# Substitutions in a minibinder against LCL3

The binder covered a surface of LCL3, from Enterospora canceri, formed by the N-terminal segment of the target chain and nearby strands and loops. All structures and binding effects described here came from computational prediction, not from experiments.

Target sequence: MFMSSIGLVTKVIDGDTIRVKFYKDQTNLKGLTDEIKIRFAGMDTPELNETNGKEPERWAYDAKNFVEKIIGNTNVKVEFLGIDRFNRDIGIIHLINGTDLNQLLIEGGYAKIYKGNNQQYGRKLAEYQEAENRARMKRLRLWQ

Starting minibinder, 92 residues: SSEEKRRAIEKEFEELYKKYSGSKYGEVMERLRRLLEEFKKARGNAEKYREIMEELEKLYREVLGPDKPWVRIAKFIRKFFILVRDELEELQ

Predicted starting complex, target first:
């Protein structure tokens, strides 16, 4: 049993964090809510380091740009899985066509599986592990 | 711990209730208060946890809205749902 909502992506902050406004009317996609941050479940992308003065990690902007190209200013379905220590919702980002963006990032070598609490994966742990294995075998990006 | 998470949810609910119980959000706040009381009594009862989760999901769909109070209330419902789900999974 999972809570989910369709919303409009209003900002891509980095490769694993976005801002979303949700629709009150989920059927007609009307009545946008106030904006909330969503942290992508089950994965980490490289840090941009924009607020701490450090250099961006390799692939950090590539991951952000990948996300921006796919979901920037588009509707997504967010499956809510948890709350992080910064009080952000943790979720899986589904494209309207059903594609799992979290899995695409792992598959592309932009993200590594987060090795913390398994609840951040929801029901997707095995699928994410296989995607990471494929990225690793192909030596994509983080796995070069 | 589960007890720390229960205390945190109860504290957050009290803050929301004080702020919104006397407003147009009051009916939703009373439904949430009832669900929280049921959760307190249901300790270890998987069937009651599932019932509470079903009601929270229904309530969540009713409270989506553009106002900041609706966003805050919806977020609380998600937090509460996750706590109940996590306790249910520990029973299984």
């Amino acid at each position: 049993m999972f809570m989910s909502s369709i919303g409009l992506v209003t900002k891509v902050i980095d490769g694993d964090t976005i801002r979303v406004k949700f629709y009150k009317d989920q059927t007609n996609l009307k009545g946008l809510t106030d904006e909330i941050k969503i942290r992508f479940a089950g994965m980490d992308t490289p840090e941009l380091n924009e607020t701490n003065g450090k250099e961006p990690e390799r692939w950090a902007y590539d991951a952000k740009n990948f996300v921006e190209k796919i979901i920037g200013n588009t509707n997504v379905k967010v499956e809510f899985l948890g709350i992080d220590r910064f009080n952000r919702d943790i979720g899986i980002i589904h494209l309207i066509n059903g594609t799992d963006l979290n899995q695409l990032l792992i598959e592309g070598g932009y993200a590594k599986i987060y090795k913390g609490n398994n609840q951040q994966y929801g029901r997707k742990l095995a699928e994410y592990q296989e995607a990471e294995n494929r990225a690793r075998m192909k030596r994509l990006r983080l796995w070069q | 711990s589960s007890e720390e998470k229960r205390r945190a949810i109860e504290k957050e609910f009290e803050e929301l209730y004080k702020k919104y119980s006397g407003s147009k959000y009051g009916e939703v706040m009373e439904r949430l208060r009832r669900l929280l009381e049921e959760f307190k009594k249901a300790r270890g009862n998987a069937e009651k946890y599932r019932e509470i989760m079903e009601e929270l999901e229904k309530l969540y769909r009713e409270v989506l809205g553009p106002d900041k109070p609706w966003v805050r209330i919806a977020k609380f419902i998600r937090k509460f749902f996750i706590l109940v789900r996590d306790e249910l999974e520990e029973l299984q």

At the start, binder helix 3 lay against target M1 and M3, and the following loop met target K24. Helix 4 reached target M1 to M3, D34, and the strand residues between F80 and D89. Each variant was built on and compared with the reference, the best design up to that point, beginning with this one.

## E54I

The predicted call for E54I was no real change in binding. In helix 3, both glutamate and isoleucine rested against target M1, so the contact apparently needed neither a charge nor extra hydrophobicity. The reference stayed the same.

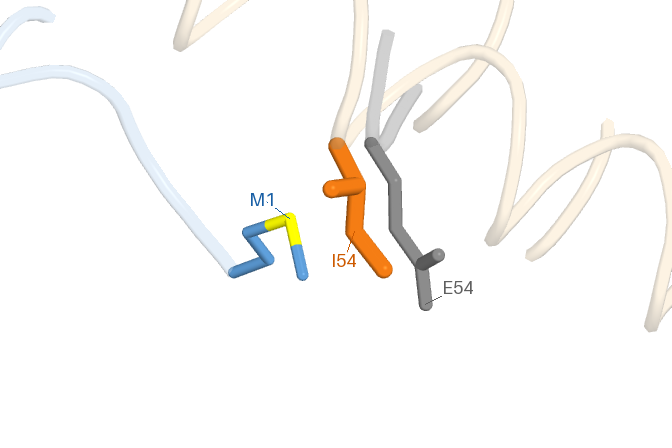
E54I beside target M1, with the old side chain in gray, the new one in orange and the target in blue. Dashes in these pictures mark polar contacts in a single prediction; the discussion ignores those that don't recur across predictions.

## L64N

With L64N introduced, predicted affinity held steady. The binder's loop leucine had lain against target K24 and hydrogen-bonded to it through the backbone. Asparagine also touched and hydrogen-bonded to K24, while binder R85 gained contact with target F2. A hydrophobic side chain seemed unnecessary here, and the substitution was not kept.

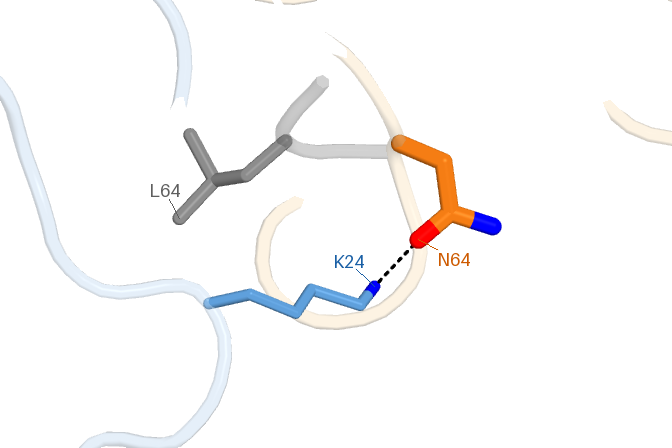
L64N near target K24, with the old binder laid onto the new pose.

## F81L/D86N

When F81L/D86N was applied, predicted binding went down sharply. In helix 4, binder F81 had sat against target M1, F2 and M3, whereas binder D86 had no consistent partner. The variant could not be placed reliably on the target and was dropped. Loss of the ring was the likelier cause, though this pair could not establish that.

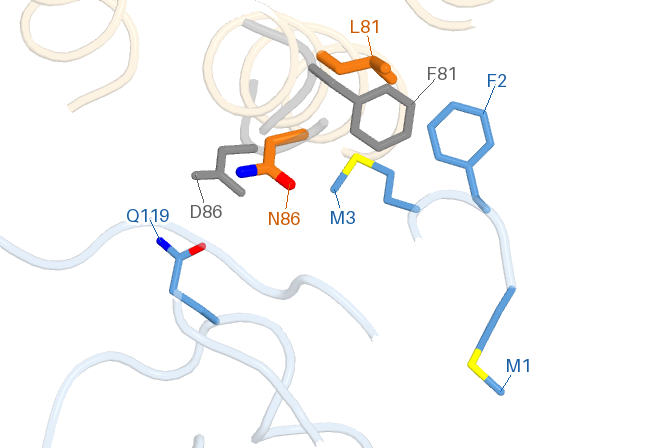
F81L/D86N with target M1, F2, M3 and Q119.

## F81L/E89D

Weaker binding was computed for F81L/E89D. The leucine reached target F2 and M3 but not M1, and binder position 89 had no lasting contact with either side chain. Binder M53 shifted from target M1 to F2, binder L64 lost its hydrogen bond to target K24, and binder I82 left target L81.

New contacts, binder V71 with target I36 and a salt bridge from binder K75 to target D89, evidently did not compensate. Neither substitution was kept.

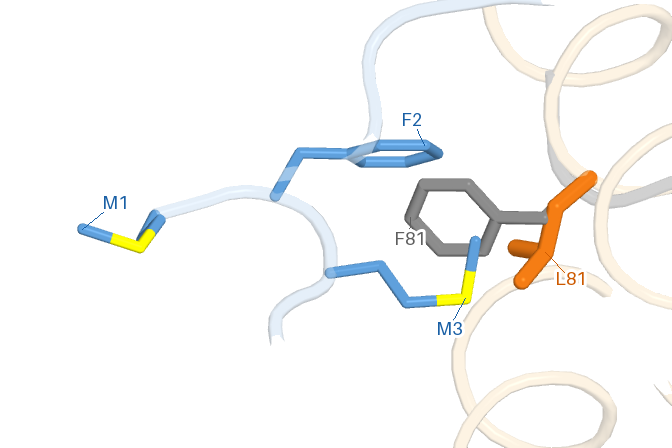
F81L beside target M1, F2 and M3.

## M53I/Y60E

The predicted effect of M53I/Y60E, judged against the reference, was a large reduction in binding. In helix 3, binder M53 had covered target M1 and binder Y60 had covered target M3. The rejected variant had no trustworthy bound model. A charged glutamate would be a poor partner for methionine, but the shorter, branched isoleucine could also have contributed.

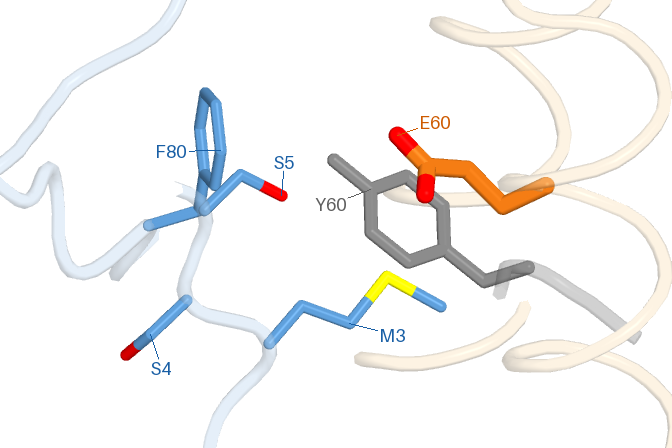
Y60E with target M3, S4, S5 and F80.

## L64I/K79F

L64I/K79F was predicted to leave the binder less able to bind. Isoleucine only grazed target Y23 and K24, without the leucine's backbone hydrogen bond. In helix 4, phenylalanine kept the lysine's contact with target I83 but could not replace its hydrogen bond to target N87. Either polar loss may have mattered, and the reference was unchanged.

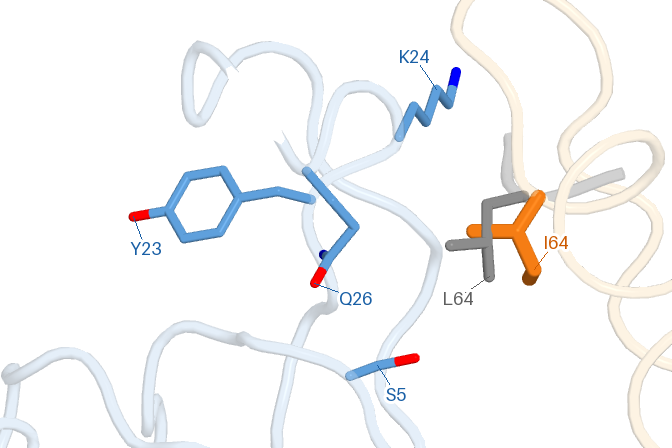
L64I with target S5, Y23, K24 and Q26.

## L64P/D86E

For L64P/D86E, the predicted call was enhanced binding. Proline only brushed target K24, but binder V63 now made the backbone hydrogen bond to it, and binder W70 settled against target K24 and T33. Binder E86 came marginally within reach of target Q119, while binder R78 lost contact with target M3.

Proline restricts the backbone and may have favored a better-fitting loop, although its share was not isolated. This variant became the reference.

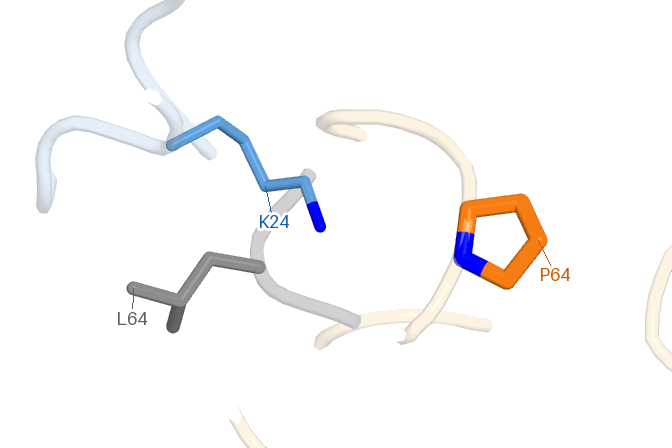
L64P near target K24, with the old binder laid onto the new pose.

## R61Q/P66G

With R61Q/P66G introduced, predicted affinity rose greatly. Binder R61, in helix 3, had hydrogen-bonded to target S5 and the backbone of S4, whereas glutamine merely skimmed target Q26. In the binder loop, P66 had rested on target K24, G31 and T33. Glycine instead formed a backbone-to-backbone hydrogen bond with target D34, and the backbones of binder G65 and K68 gained bonds to target K24 and D34, respectively.

Glycine has the amide hydrogen and flexibility that proline lacks, which plausibly let the loop pair with the target. Both substitutions were carried forward, their separate effects unknown.

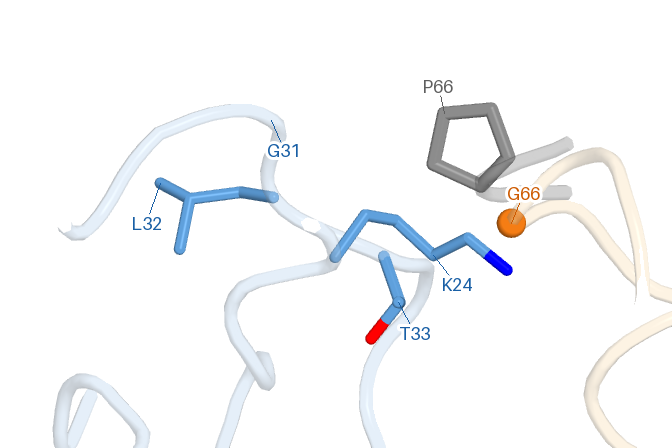
P66G with target K24, G31, L32 and T33.

## R85T

When R85T was applied, predicted binding dropped steeply. The long arginine had reached from helix 4 to lie against target F2, while threonine made no persistent contact. It was probably too short to reach the ring, and R85 was retained.

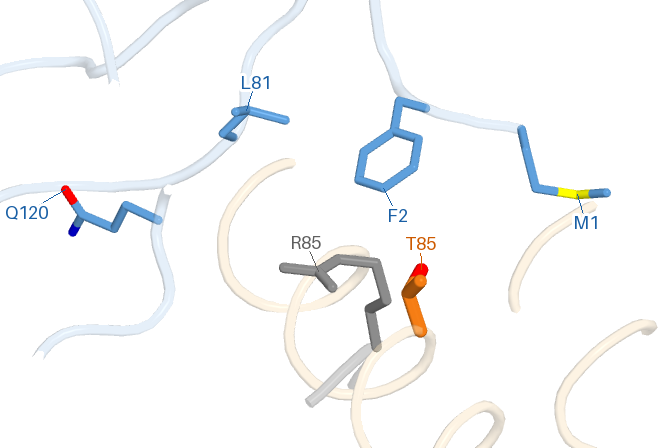
R85T with target M1, F2, L81 and Q120.

## P64K/F81M

Much weaker binding was computed for P64K/F81M, and no dependable complex emerged. Binder P64 had only slight contact with target K24, but lysine would loosen the loop and put like charges close together. Methionine would remove the flat ring that binder F81 presented to target M1, F2 and M3. The two effects could not be separated, and neither substitution was kept.

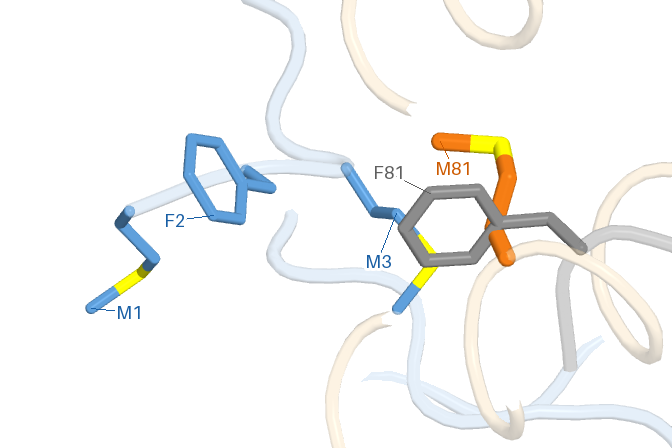
F81M beside target M1, F2 and M3.

## K68N/F81L

Against the reference, the predicted effect of K68N/F81L was a severe reduction in binding, with the binder's placement left uncertain. Binder K68, in helix 4, had bonded to target D34 through its backbone, which asparagine could in principle also do. Suspicion therefore fell more on the loss of the ring against target M1 to M3. The variant was discarded.

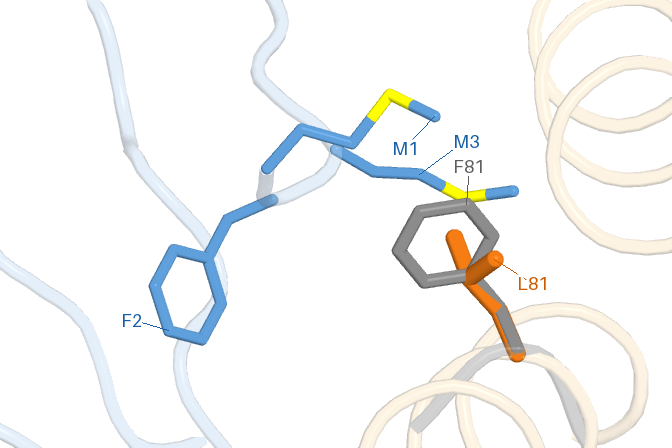
F81L near target M1, F2 and M3, with the variant laid onto the earlier design's pose.

## F81L

F81L alone was predicted to leave the binder far less able to bind, again without a credible bound arrangement. This substitution was thus enough to cause a large loss. Leucine is hydrophobic too, so target M1, F2 and M3 seemed to need the breadth of an aromatic ring, consistent with the pairs containing F81L or F81M. The reference kept F81.

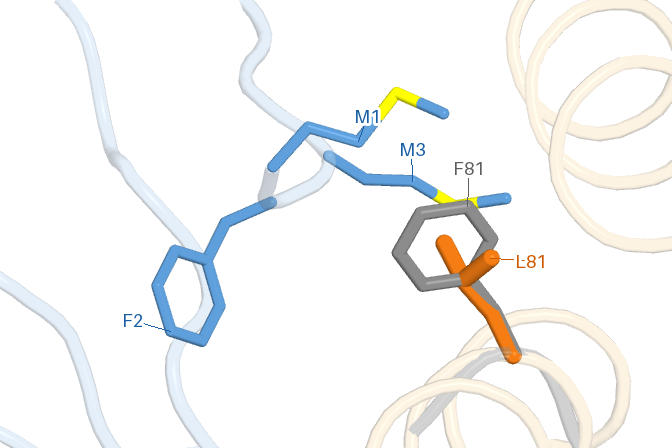
F81L alone with target M1, F2 and M3, the variant laid onto the earlier design's pose.

## G65P/R85Y

The predicted call for G65P/R85Y was greatly reduced binding, and the model could not settle on a complex. Binder G65 had made a backbone hydrogen bond to target K24, and proline would constrain that loop. Tyrosine, though aromatic, might not reproduce the flexible reach of binder R85 toward target F2. Either could have been responsible, and both were dropped.

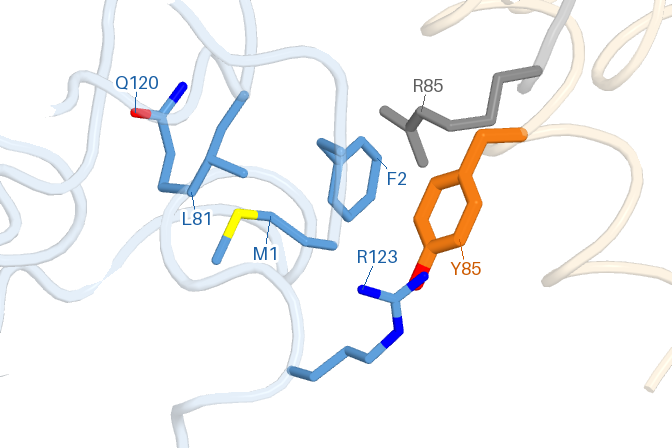
R85Y with target M1, F2, L81, Q120 and R123.

## Q61F

With Q61F introduced, predicted affinity rose. Glutamine had made only glancing contact with target Q26, whereas phenylalanine lay against both target S5 and Q26. Although these residues are polar, their carbon atoms and the flat glutamine amide can support a ring, which probably filled space left open before. This variant became the reference.

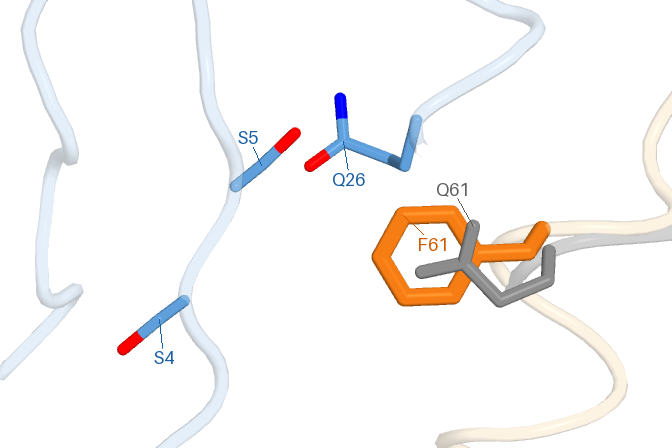
Q61F with target S4, S5 and Q26.

## Y60M/I77M

When Y60M/I77M was applied, predicted binding fell a long way. Methionine at binder position 60 still met target M3, but the one at 77, in helix 4, lost the isoleucine's faint contact with it. Binder W70 also came away from target K24 and I36. The pair may have altered how the helices supported the interface, though the contacts did not show which substitution mattered. Neither was adopted.

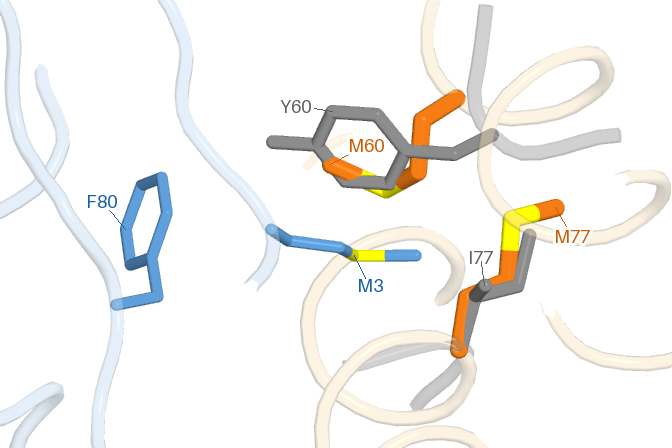
Y60M/I77M with target M3 and F80.

## F61L

Far weaker binding was computed for F61L. Leucine lost the ring's contacts with target S5 and Q26 and found no stable replacement, and a new contact between binder E57 and target M1 did not make up for it. As with glutamine, the side chain appeared too small to span the site, so hydrophobicity alone was insufficient. F61 stayed.

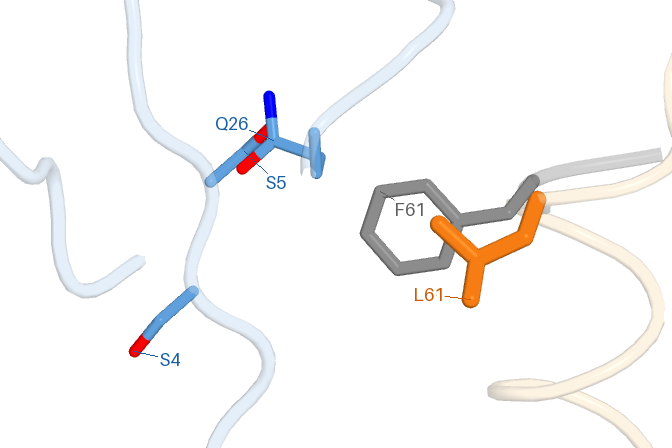
F61L with target S4, S5 and Q26.

## E57L/R78H

The predicted effect of E57L/R78H relative to the reference was a major reduction in binding, with no reliable docking. Binder E57, in helix 3, had been at the fringe of target M1 and M3. Binder R78, in helix 4, had lain on target F80 and formed a salt bridge with target D89. The shorter, mostly neutral histidine would struggle to do both, making it the likelier but unproven cause. The pair was rejected.

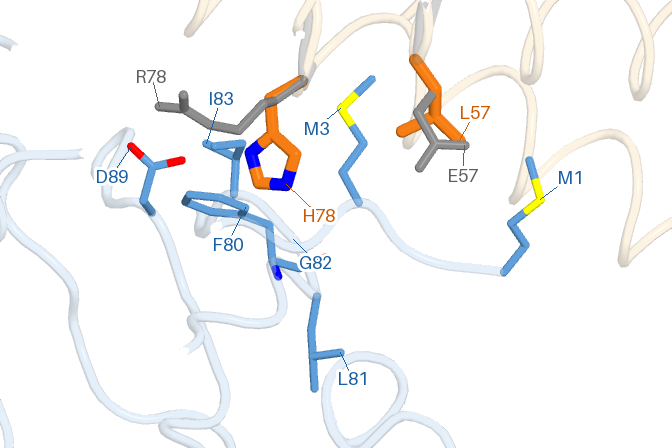
E57L/R78H with target M1, M3, F80 and D89, the variant laid onto the earlier design's pose.

## I82N

I82N was predicted to leave the binder about as able to bind as before. Isoleucine in helix 4 had rested on target G82, while asparagine lightly touched target L81 and G82, and binder R85 gained contact with target M1. The hydrophobic contact seemed to contribute little, and the reference was unchanged.

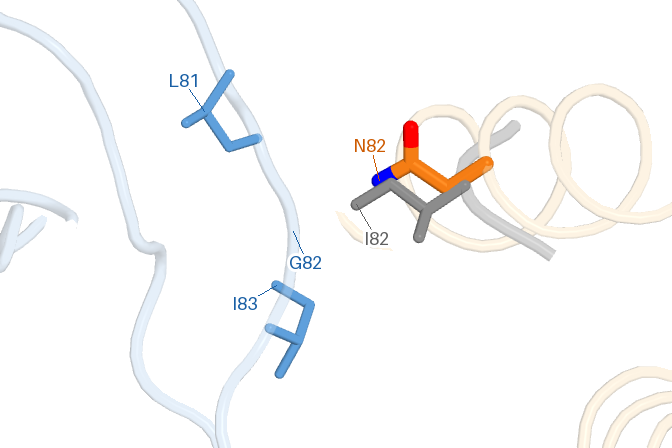
I82N with target L81, G82 and I83.

## W70Q

For W70Q, the predicted call was much poorer binding. The tryptophan in helix 4 had spanned target K24, T33 and I36, whereas glutamine only grazed K24 and T33. Binder F61 also lost target S5, although binder V71 gained target D34. The broad indole probably covered nonpolar surface that a smaller, polar side chain could not, and W70 was retained.

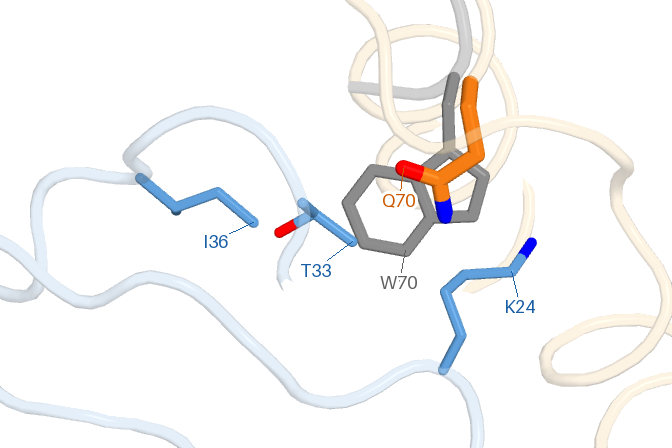
W70Q with target K24, T33 and I36.

## The resulting design

The best design was the Q61F variant, which differed from the start by R61F/L64P/P66G/D86E. It had a confidently modelled interface and was predicted to bind far better than the starting binder.

Final sequence: SSEEKRRAIEKEFEELYKKYSGSKYGEVMERLRRLLEEFKKARGNAEKYREIMEELEKLYFEVPGGDKPWVRIAKFIRKFFILVREELEELQ

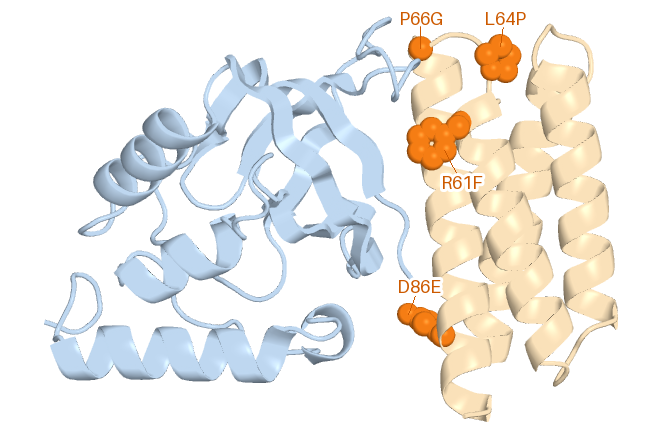
The final complex, with the target in pale blue, the binder in pale orange and the side chains that differ from the start as orange spheres.

## What the predictions favored against LCL3

The predictions favored broad aromatic side chains on the binder: F81 against target M1 to M3, W70 across target K24, T33 and I36, and F61 against target S5 and Q26. They also favored the long R85, which lay against target F2 and hydrogen-bonded to the backbone of target L81. Smaller replacements at each of these positions weakened predicted binding.

Paired substitutions gave less direct support for a binder loop with P64, G65 and G66, in a stretch whose backbone bonded to target K24 and D34. The same caution applied to keeping binder M53 and Y60 over the target's N-terminal methionines, binder R78 at target F80 and D89, and binder K79 at target I83 and N87.

Binder positions 54 and 82 tolerated the polarity changes tried. The changes to avoid, by these predictions, were trading interface rings for aliphatic or polar side chains, shortening the interface arginines and, more tentatively, placing proline at binder position 65 or 66.